Antibody Fv design against Gemella SarZ

A glutamate on a short loop, flanked by valines, is the most distinctive residue of this site on SarZ, an HTH-type transcriptional regulator from Gemella. Nearby lie a strand bearing a phenylalanine and a helix rich in polar side chains. Every structure and effect described here comes from computational prediction, and no binding was measured.

Target sequence, possibly a single domain of the protein: MDVKDYVKLLHDLKILEIKVTNIFEKRLEISLTRFQIIKYLYDVEVATPKQIAQSLEIDAAAITRHIKILEEGEYITKRRNEQNNREVFVELTQYSKNKVDQCVKETDVRQFIGPEFTNDDFEQLVILLNKFNNNLI

Starting Fv: VH: QVQLQQPGTELVNPGASLKMSCKTSGYDFKKYSIHWVKQTPGQGLEWIGAIYINVGYPSYSQKFKGKATLTTDTSSSTAYMQLSSLTSEDSAVYYCARRRSSLFIYWGQGTSVTVSS VL: QIVLTQSPSSLAVSVGEKVTLSCKSSQSLVFKKNGENVLAWYQQKSGRSPKLLLHWANTRYSGVPDRFTGSGSGTDFTLTISSVKAEDLAVYYCQQYLEKPTTFGGGTKLEIK

Predicted structure:
Amino acid sequence: MDVKDYVKLLHDLKILEIKVTNIFEKRLEISLTRFQIIKYLYDVEVATPKQIAQSLEIDAAAITRHIKILEEGEYITKRRNEQNNREVFVELTQYSKNKVDQCVKETDVRQFIGPEFTNDDFEQLVILLNKFNNNLI
Amino acid sequence: QVQLQQPGTELVNPGASLKMSCKTSGYDFKKYSIHWVKQTPGQGLEWIGAIYINVGYPSYSQKFKGKATLTTDTSSSTAYMQLSSLTSEDSAVYYCARRRSSLFIYWGQGTSVTVSS
Amino acid sequence: QIVLTQSPSSLAVSVGEKVTLSCKSSQSLVFKKNGENVLAWYQQKSGRSPKLLLHWANTRYSGVPDRFTGSGSGTDFTLTISSVKAEDLAVYYCQQYLEKPTTFGGGTKLEIK
């Protein structure tokens, strides 16, 4: 693999990400980043903005803006940690939980990906992406 | 394979304290909360509380504040509930559970506690 | 806190019969933003832990047979088993998860003749 092949790979990853994100946001009508925040909270139930930012690799200014937008839309609530008034806990509302449950029920990933990209191909892609990510220096 | 393992039966004297375990496997213990539920014949199910391990925060229903204490041992992936000042009203089956979206999906098999009179 | 009252406390039916279990809430379980009813149903067989059947009042959880249906809105909810099987012998609980603390009904024991 030479530099030209590596640069082509980086470009292809960038274009693929843009395409997948556009399809996701058009069909689900929510920012991919804000959906990732909702999905994280769906799994862990309670977290601080710092924990969300670290887990999703979002910078501090961006996480603050996303949390504000989510709170204004009634996707989340914030409450103060009773044991440490400097900490804020973030939790999903029932609206967000329902939206995720409906998305899981109504969304088949095969609707985004044509039949020639098989389930085996998907599993192999995940393995290779993890391997690539874990070998970056 | 998410699993929560609890001891089956505990016989205890009135006035004593009991610390029961919930040993987990098949997932990242530190990321997810553990919830505790009391089941009494005729009265059904009652949420006792939860420990949100990722944020280090125990939460209790008002009825169980002062009765139950929730702790963890991260090195053994084990959650604990201690019940204090036991009476016959504490005789019940106690479950640990992991929730998903406020729903109780993964359950331990339950610990049957009998407080002898 | 929200009180859930289930009725009947018990009933016995023959295999193949239709059964209807009631859960009534002390206040509305509707989440205003989306109109969804924030209620779940669980089945508990003797000696086992509860198992989720339905959530959002009428949505079957994965793997739950279609003979289990949920209905109702606001404060009055129903679990229907369209054709009871012997394996449906259990206690059935409703749960509200609209407001903290989450609460459960007292249960309905279903027996098979």

Binder residues carry the prefix H: (heavy chain) or L: (light chain), and target residues have none. Numbering is sequential along each chain, not by an antibody scheme. Each candidate is built on and compared with the working design, the best so far.

The first candidate is H:S33D/H:Y57D/H:R100M/L:L98A. H:S33 hydrogen-bonds to the loop glutamate, E45. H:Y57 lies against N81, Q83 and F89 and hydrogen-bonds to E82, H:R100 rests on Y42, and L:L98 grazes Q94. Predicted affinity falls sharply, and no reliable pose emerges. Aspartates beside E45 and E82 plausibly bring repulsion, though no change is tested alone.

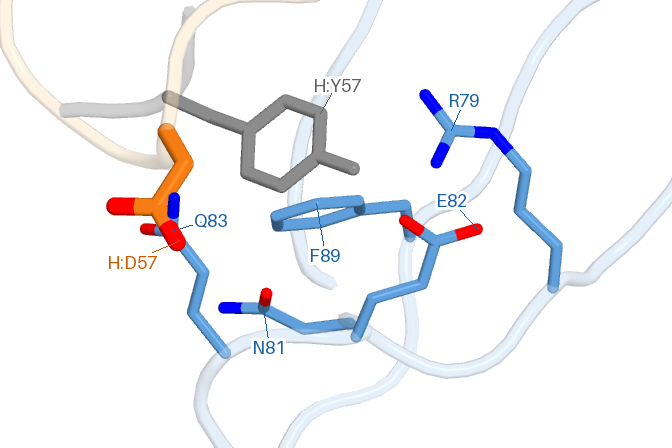
H:Y57D, overlaid on the earlier design's pose near N81, E82, Q83 and F89, with the old side chain gray, the new one orange and target residues blue. In every panel, a dashed line is a polar contact in that particular model; only those that persist from model to model count as bonds in the text.

Next comes H:K31S/H:R99N. H:K31, in CDR-H1, only brushes V44, while H:R99, in CDR-H3, forms a salt bridge with E45. This candidate is predicted to bind better and becomes the working design. H:N99 packs against E45 and hydrogen-bonds to the D43 backbone, and H:S31 lightly touches D43 and V44. In CDR-H2, H:Y52, H:N54 and H:V55 gain packing on E45, V44 and V46, respectively. Shorter side chains may let the target loop settle closer, outweighing the lost salt bridge.

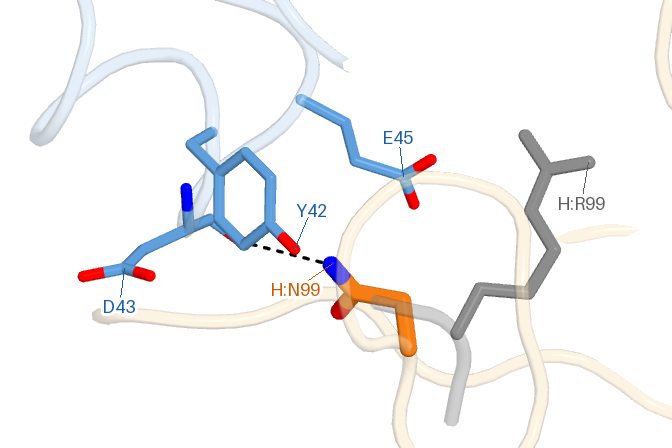
H:R99N beside Y42, D43 and E45.

In H:Y32K/H:N99G/H:R100G/L:N58S, the original H:Y32 packs against D43, H:N99 meets D43 and E45, H:R100 rests on Y42, and L:N58 has no lasting contact. The set is predicted to be very damaging. H:K32 forms a salt bridge with D43 and the H:G100 backbone bonds to E45, but H:G99 hardly reaches E45. The hydrogen bonds from H:H35 to E45 and from H:S102 to K97 disappear. Adjacent glycines probably strip packing from CDR-H3 and loosen it.

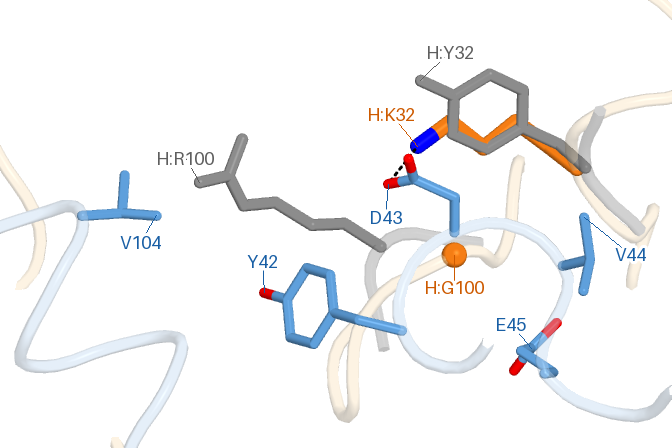
H:R100G and H:Y32K near Y42, D43, V44 and E45.

H:Y32R/H:P58G replaces the ring on D43 and a proline that skims Q83. Computed binding goes down steeply. H:R32 makes a salt bridge with D43 and bonds to its backbone, while H:G58 has no stable contact. H:H35 again loses E45, H:N54 leaves V44, and H:Y57 leaves N81. The new charge pair may come at the cost of the surrounding fit.

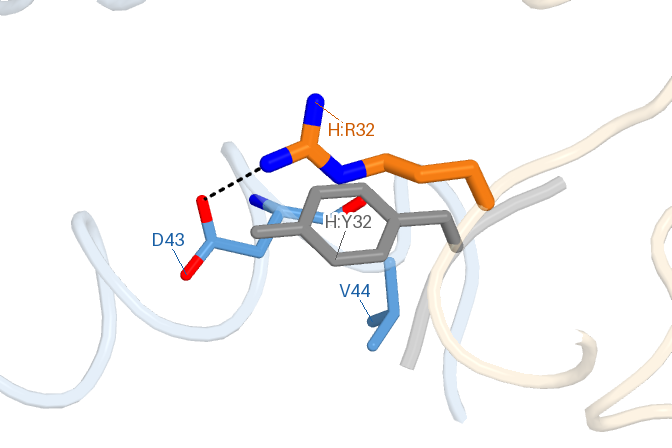
H:Y32R beside D43 and V44.

H:Y32R/L:T59N combines the same change over D43 with one at L:T59, which packs against K105. It is predicted to bind worse. The arginine engages D43 as before, L:N59 makes no steady contact, and both H:H35 and H:N99 lose contacts with E45. The recurring loss at H:H35 suggests that a long, basic residue at H:32 disturbs the hold on the glutamate.

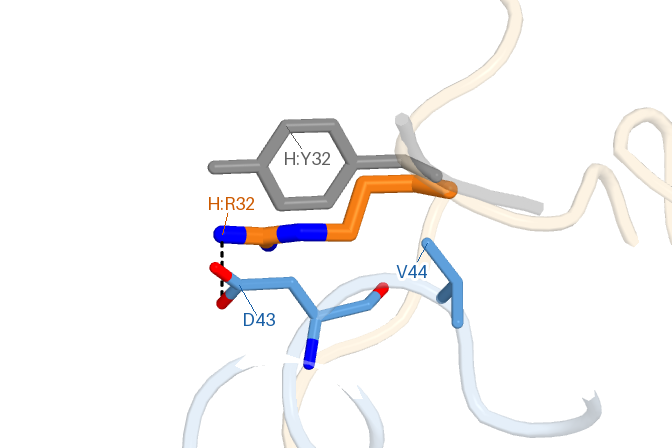
H:Y32R with D43 and V44, in the candidate that also carries L:T59N.

The following candidate is H:S31D/H:S101L/L:N34V/L:E36P. H:S31 grazes D43 and V44, H:S101 sits against Y42 and K97, L:N34 touches Y95, and L:E36 touches N98. These changes are predicted to weaken binding greatly, leaving no dependable pose. Repulsion from D43, crowding by leucine and a proline-distorted CDR-L1 are all possible causes.

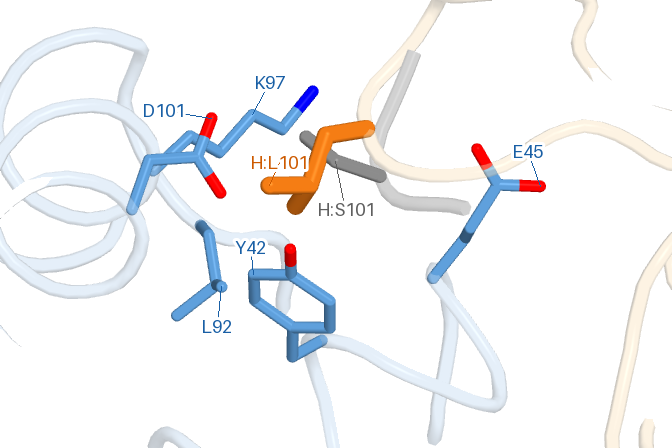
H:S101L among Y42, E45, K97 and D101.

H:S31Y/H:Y32R alters neighbors in CDR-H1, the serine lightly touching D43 and V44 and the tyrosine lying on D43. Predicted affinity falls a long way. H:Y31 packs against V44, H:R32 bonds to the backbone of Y42 and D43, and H:S101 gains hydrogen bonds. However, H:H35 and H:Y52 lose E45, and H:R100 loses Y42. Once more, added polar contacts seem not to repay a disturbed fit around E45.

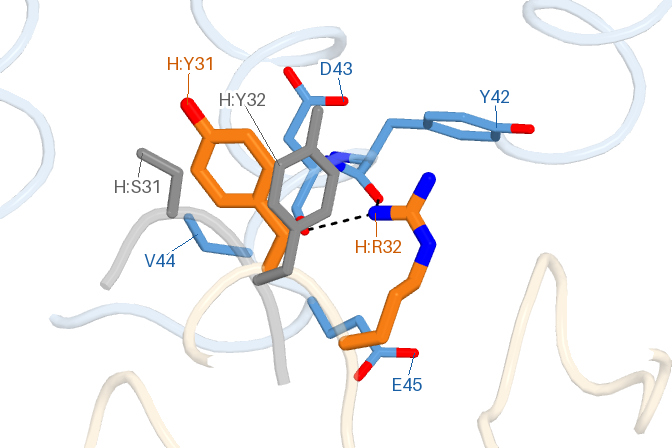
H:Y32R and H:S31Y along Y42, D43, V44 and E45.

H:V55I/H:S101R/L:K33Y/L:K100N spans both chains. H:V55 nestles against V46, A47 and F89, and H:S101 against Y42 and K97. L:K33 packs on Y95 and pairs with E74, while L:K100 pairs with E91, close to the like-charged R79. The candidate is predicted to bind far worse and has no credible pose. Removing the salt bridges and placing an arginine next to K97 could each contribute.

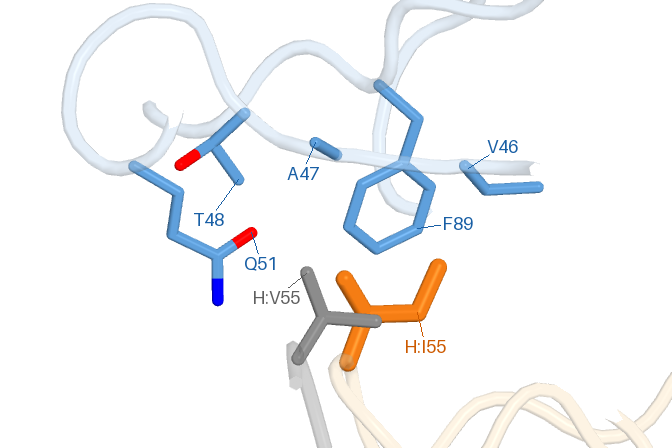
H:V55I near V46, A47, Q51 and F89.

With H:N54W/L:W56K/L:L98S/L:K100Y, the affected residues again lie across the site. H:N54 touches V44 and hydrogen-bonds with Q51 and the V46 backbone. L:W56 covers Q94, K97, N98 and D101, bonding to the last, L:L98 brushes Q94, and L:K100 pairs with E91. Computed binding drops heavily, and the pose is uncertain. Tryptophan is probably too bulky to stand in for the asparagine, and lysine is unlikely to reproduce a broad ring lying on the helix.

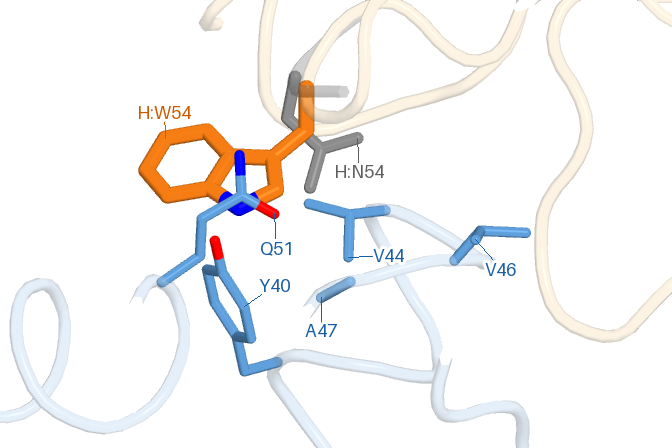
H:N54W, overlaid on the earlier design's pose near V44, V46 and Q51.

H:K30T/H:S33D exchanges a lysine that just reaches V44 and the serine bonded to E45. The pair is predicted to be severely damaging, with no convincing pose. Both candidates carrying H:S33D end this way, consistent with repulsion when a carboxylate replaces a hydrogen-bond donor facing E45.

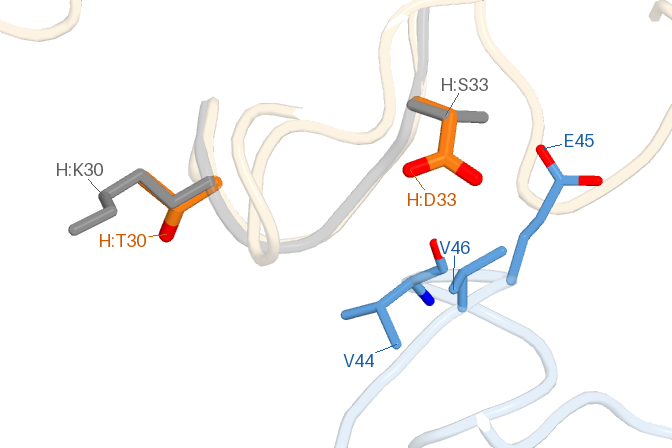
H:S33D and H:K30T, overlaid on the earlier design's pose beside V44, E45 and V46.

In H:Y57L/L:Y97R, the heavy-chain tyrosine spans N81, Q83 and F89, and the light-chain one bonds to Q94 through its backbone. Predicted affinity falls. L:R97 keeps that bond, but H:L57 reaches only F89. H:S102, L:N34 and L:E36 also lose contacts with K97, Y95 and N98, respectively. Leucine may cover too little of the surface that the ring occupied.

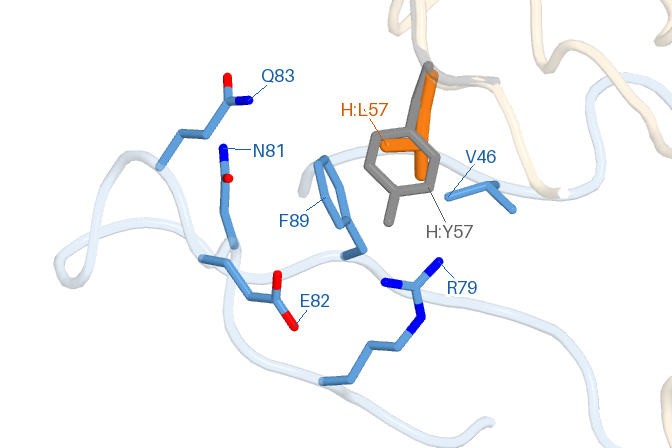
H:Y57L near N81, Q83 and F89.

Another candidate is H:P58G/L:F31N/L:N34D/L:T59N. H:P58 skims Q83, L:F31 packs against Q94 and Y95, L:N34 against Y95, and L:T59 against K105. The combination is predicted to strengthen binding and is carried forward as the working design. L:D34 keeps Y95 and hydrogen-bonds to N98, while L:N31 and L:N59 make only light contact and H:G58 none that persists. New hydrogen bonds join H:S101 to D101, H:S102 to Q94, and L:W56 to N98, although L:H55 leaves D101. A better polar fit along the helix is a plausible reason, but no single change can be credited. H:P58G and L:T59N each accompanied H:Y32R earlier, which points to the arginine as the likelier cause of those losses.

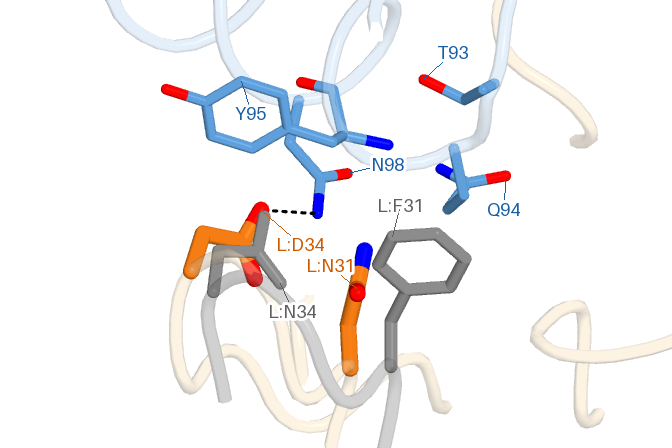
L:N34D and L:F31N beside Q94, Y95 and N98.

H:S102N/L:K100T changes the serine now bonded to Q94 and K97 and the lysine paired with E91. It is predicted to weaken binding markedly. H:N102 makes only glancing contacts and L:T100 no stable ones, though H:N99 and H:R100 gain bonds to E45 and Y42. Asparagine probably cannot match the serine's geometry, and threonine has neither the reach nor the charge for E91.

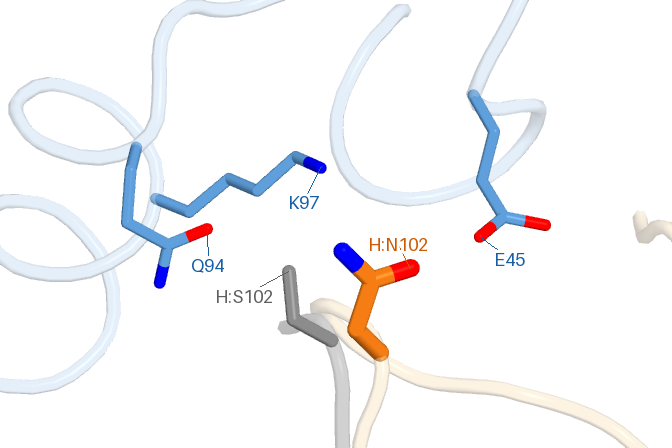
H:S102N near E45, Q94 and K97.

In H:K30Y/H:S31Y/H:Y57G/H:N99F, H:K30 grazes V44 and H:S31 now shares a backbone hydrogen bond with it. H:Y57 covers N81, Q83 and F89, and H:N99 packs against E45. Computed binding goes down. H:Y30 brushes Q51, H:Y31 packs on V44 without the backbone bond, and H:F99 stays against E45. H:G57 has no steady contact, and H:V55 loses A47. The added rings apparently do not make up for the lost tyrosine packing and backbone bond.

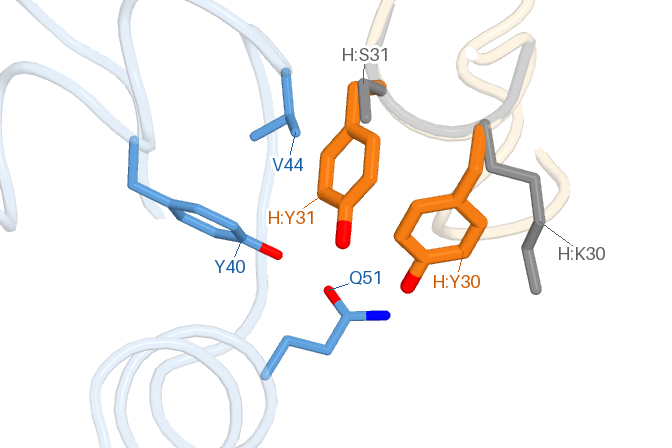
H:S31Y and H:K30Y near Y40, V44 and Q51.

The best design overall carries H:K31S/H:P58G/H:R99N/L:F31N/L:N34D/L:T59N. It is predicted to bind better than the starting Fv, with moderate confidence in the modelled interface.

Final Fv: VH: QVQLQQPGTELVNPGASLKMSCKTSGYDFKSYSIHWVKQTPGQGLEWIGAIYINVGYGSYSQKFKGKATLTTDTSSSTAYMQLSSLTSEDSAVYYCARNRSSLFIYWGQGTSVTVSS VL: QIVLTQSPSSLAVSVGEKVTLSCKSSQSLVNKKDGENVLAWYQQKSGRSPKLLLHWANNRYSGVPDRFTGSGSGTDFTLTISSVKAEDLAVYYCQQYLEKPTTFGGGTKLEIK

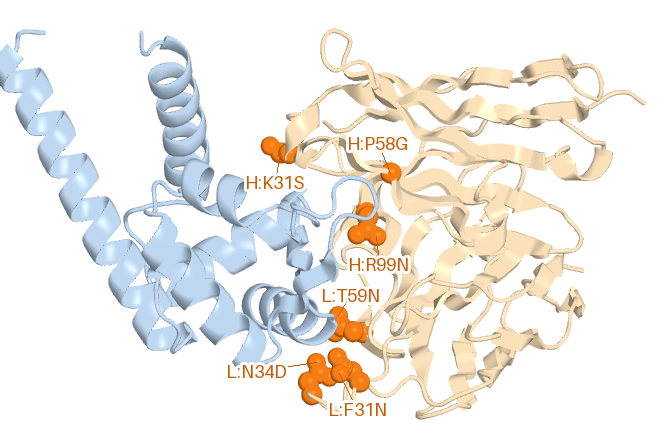
The final complex, with the target pale blue, the binder pale orange and side chains that differ from the start as orange spheres.

The predictions favor a close, largely neutral fit around the E45 loop: hydrogen-bond donors at H:S33 and H:H35, compact polar residues at H:S31, H:N54 and H:N99, and tyrosines at H:Y32 and H:Y52. H:V55 and H:Y57 supply nonpolar and aromatic packing around F89, and H:R100 rests on Y42. The helix from Q94 to D101 appears to suit small hydrogen-bonding side chains at H:S101, H:S102 and L:D34, together with the broad ring of L:W56. L:K100 provides the positive charge for E91.

The predictions disfavor aspartate at H:33, basic residues at H:32 even when they pair with D43, bulk at H:31 or H:101, and removal of H:Y57 or L:K100. Every candidate combines several changes, so these preferences remain inferences.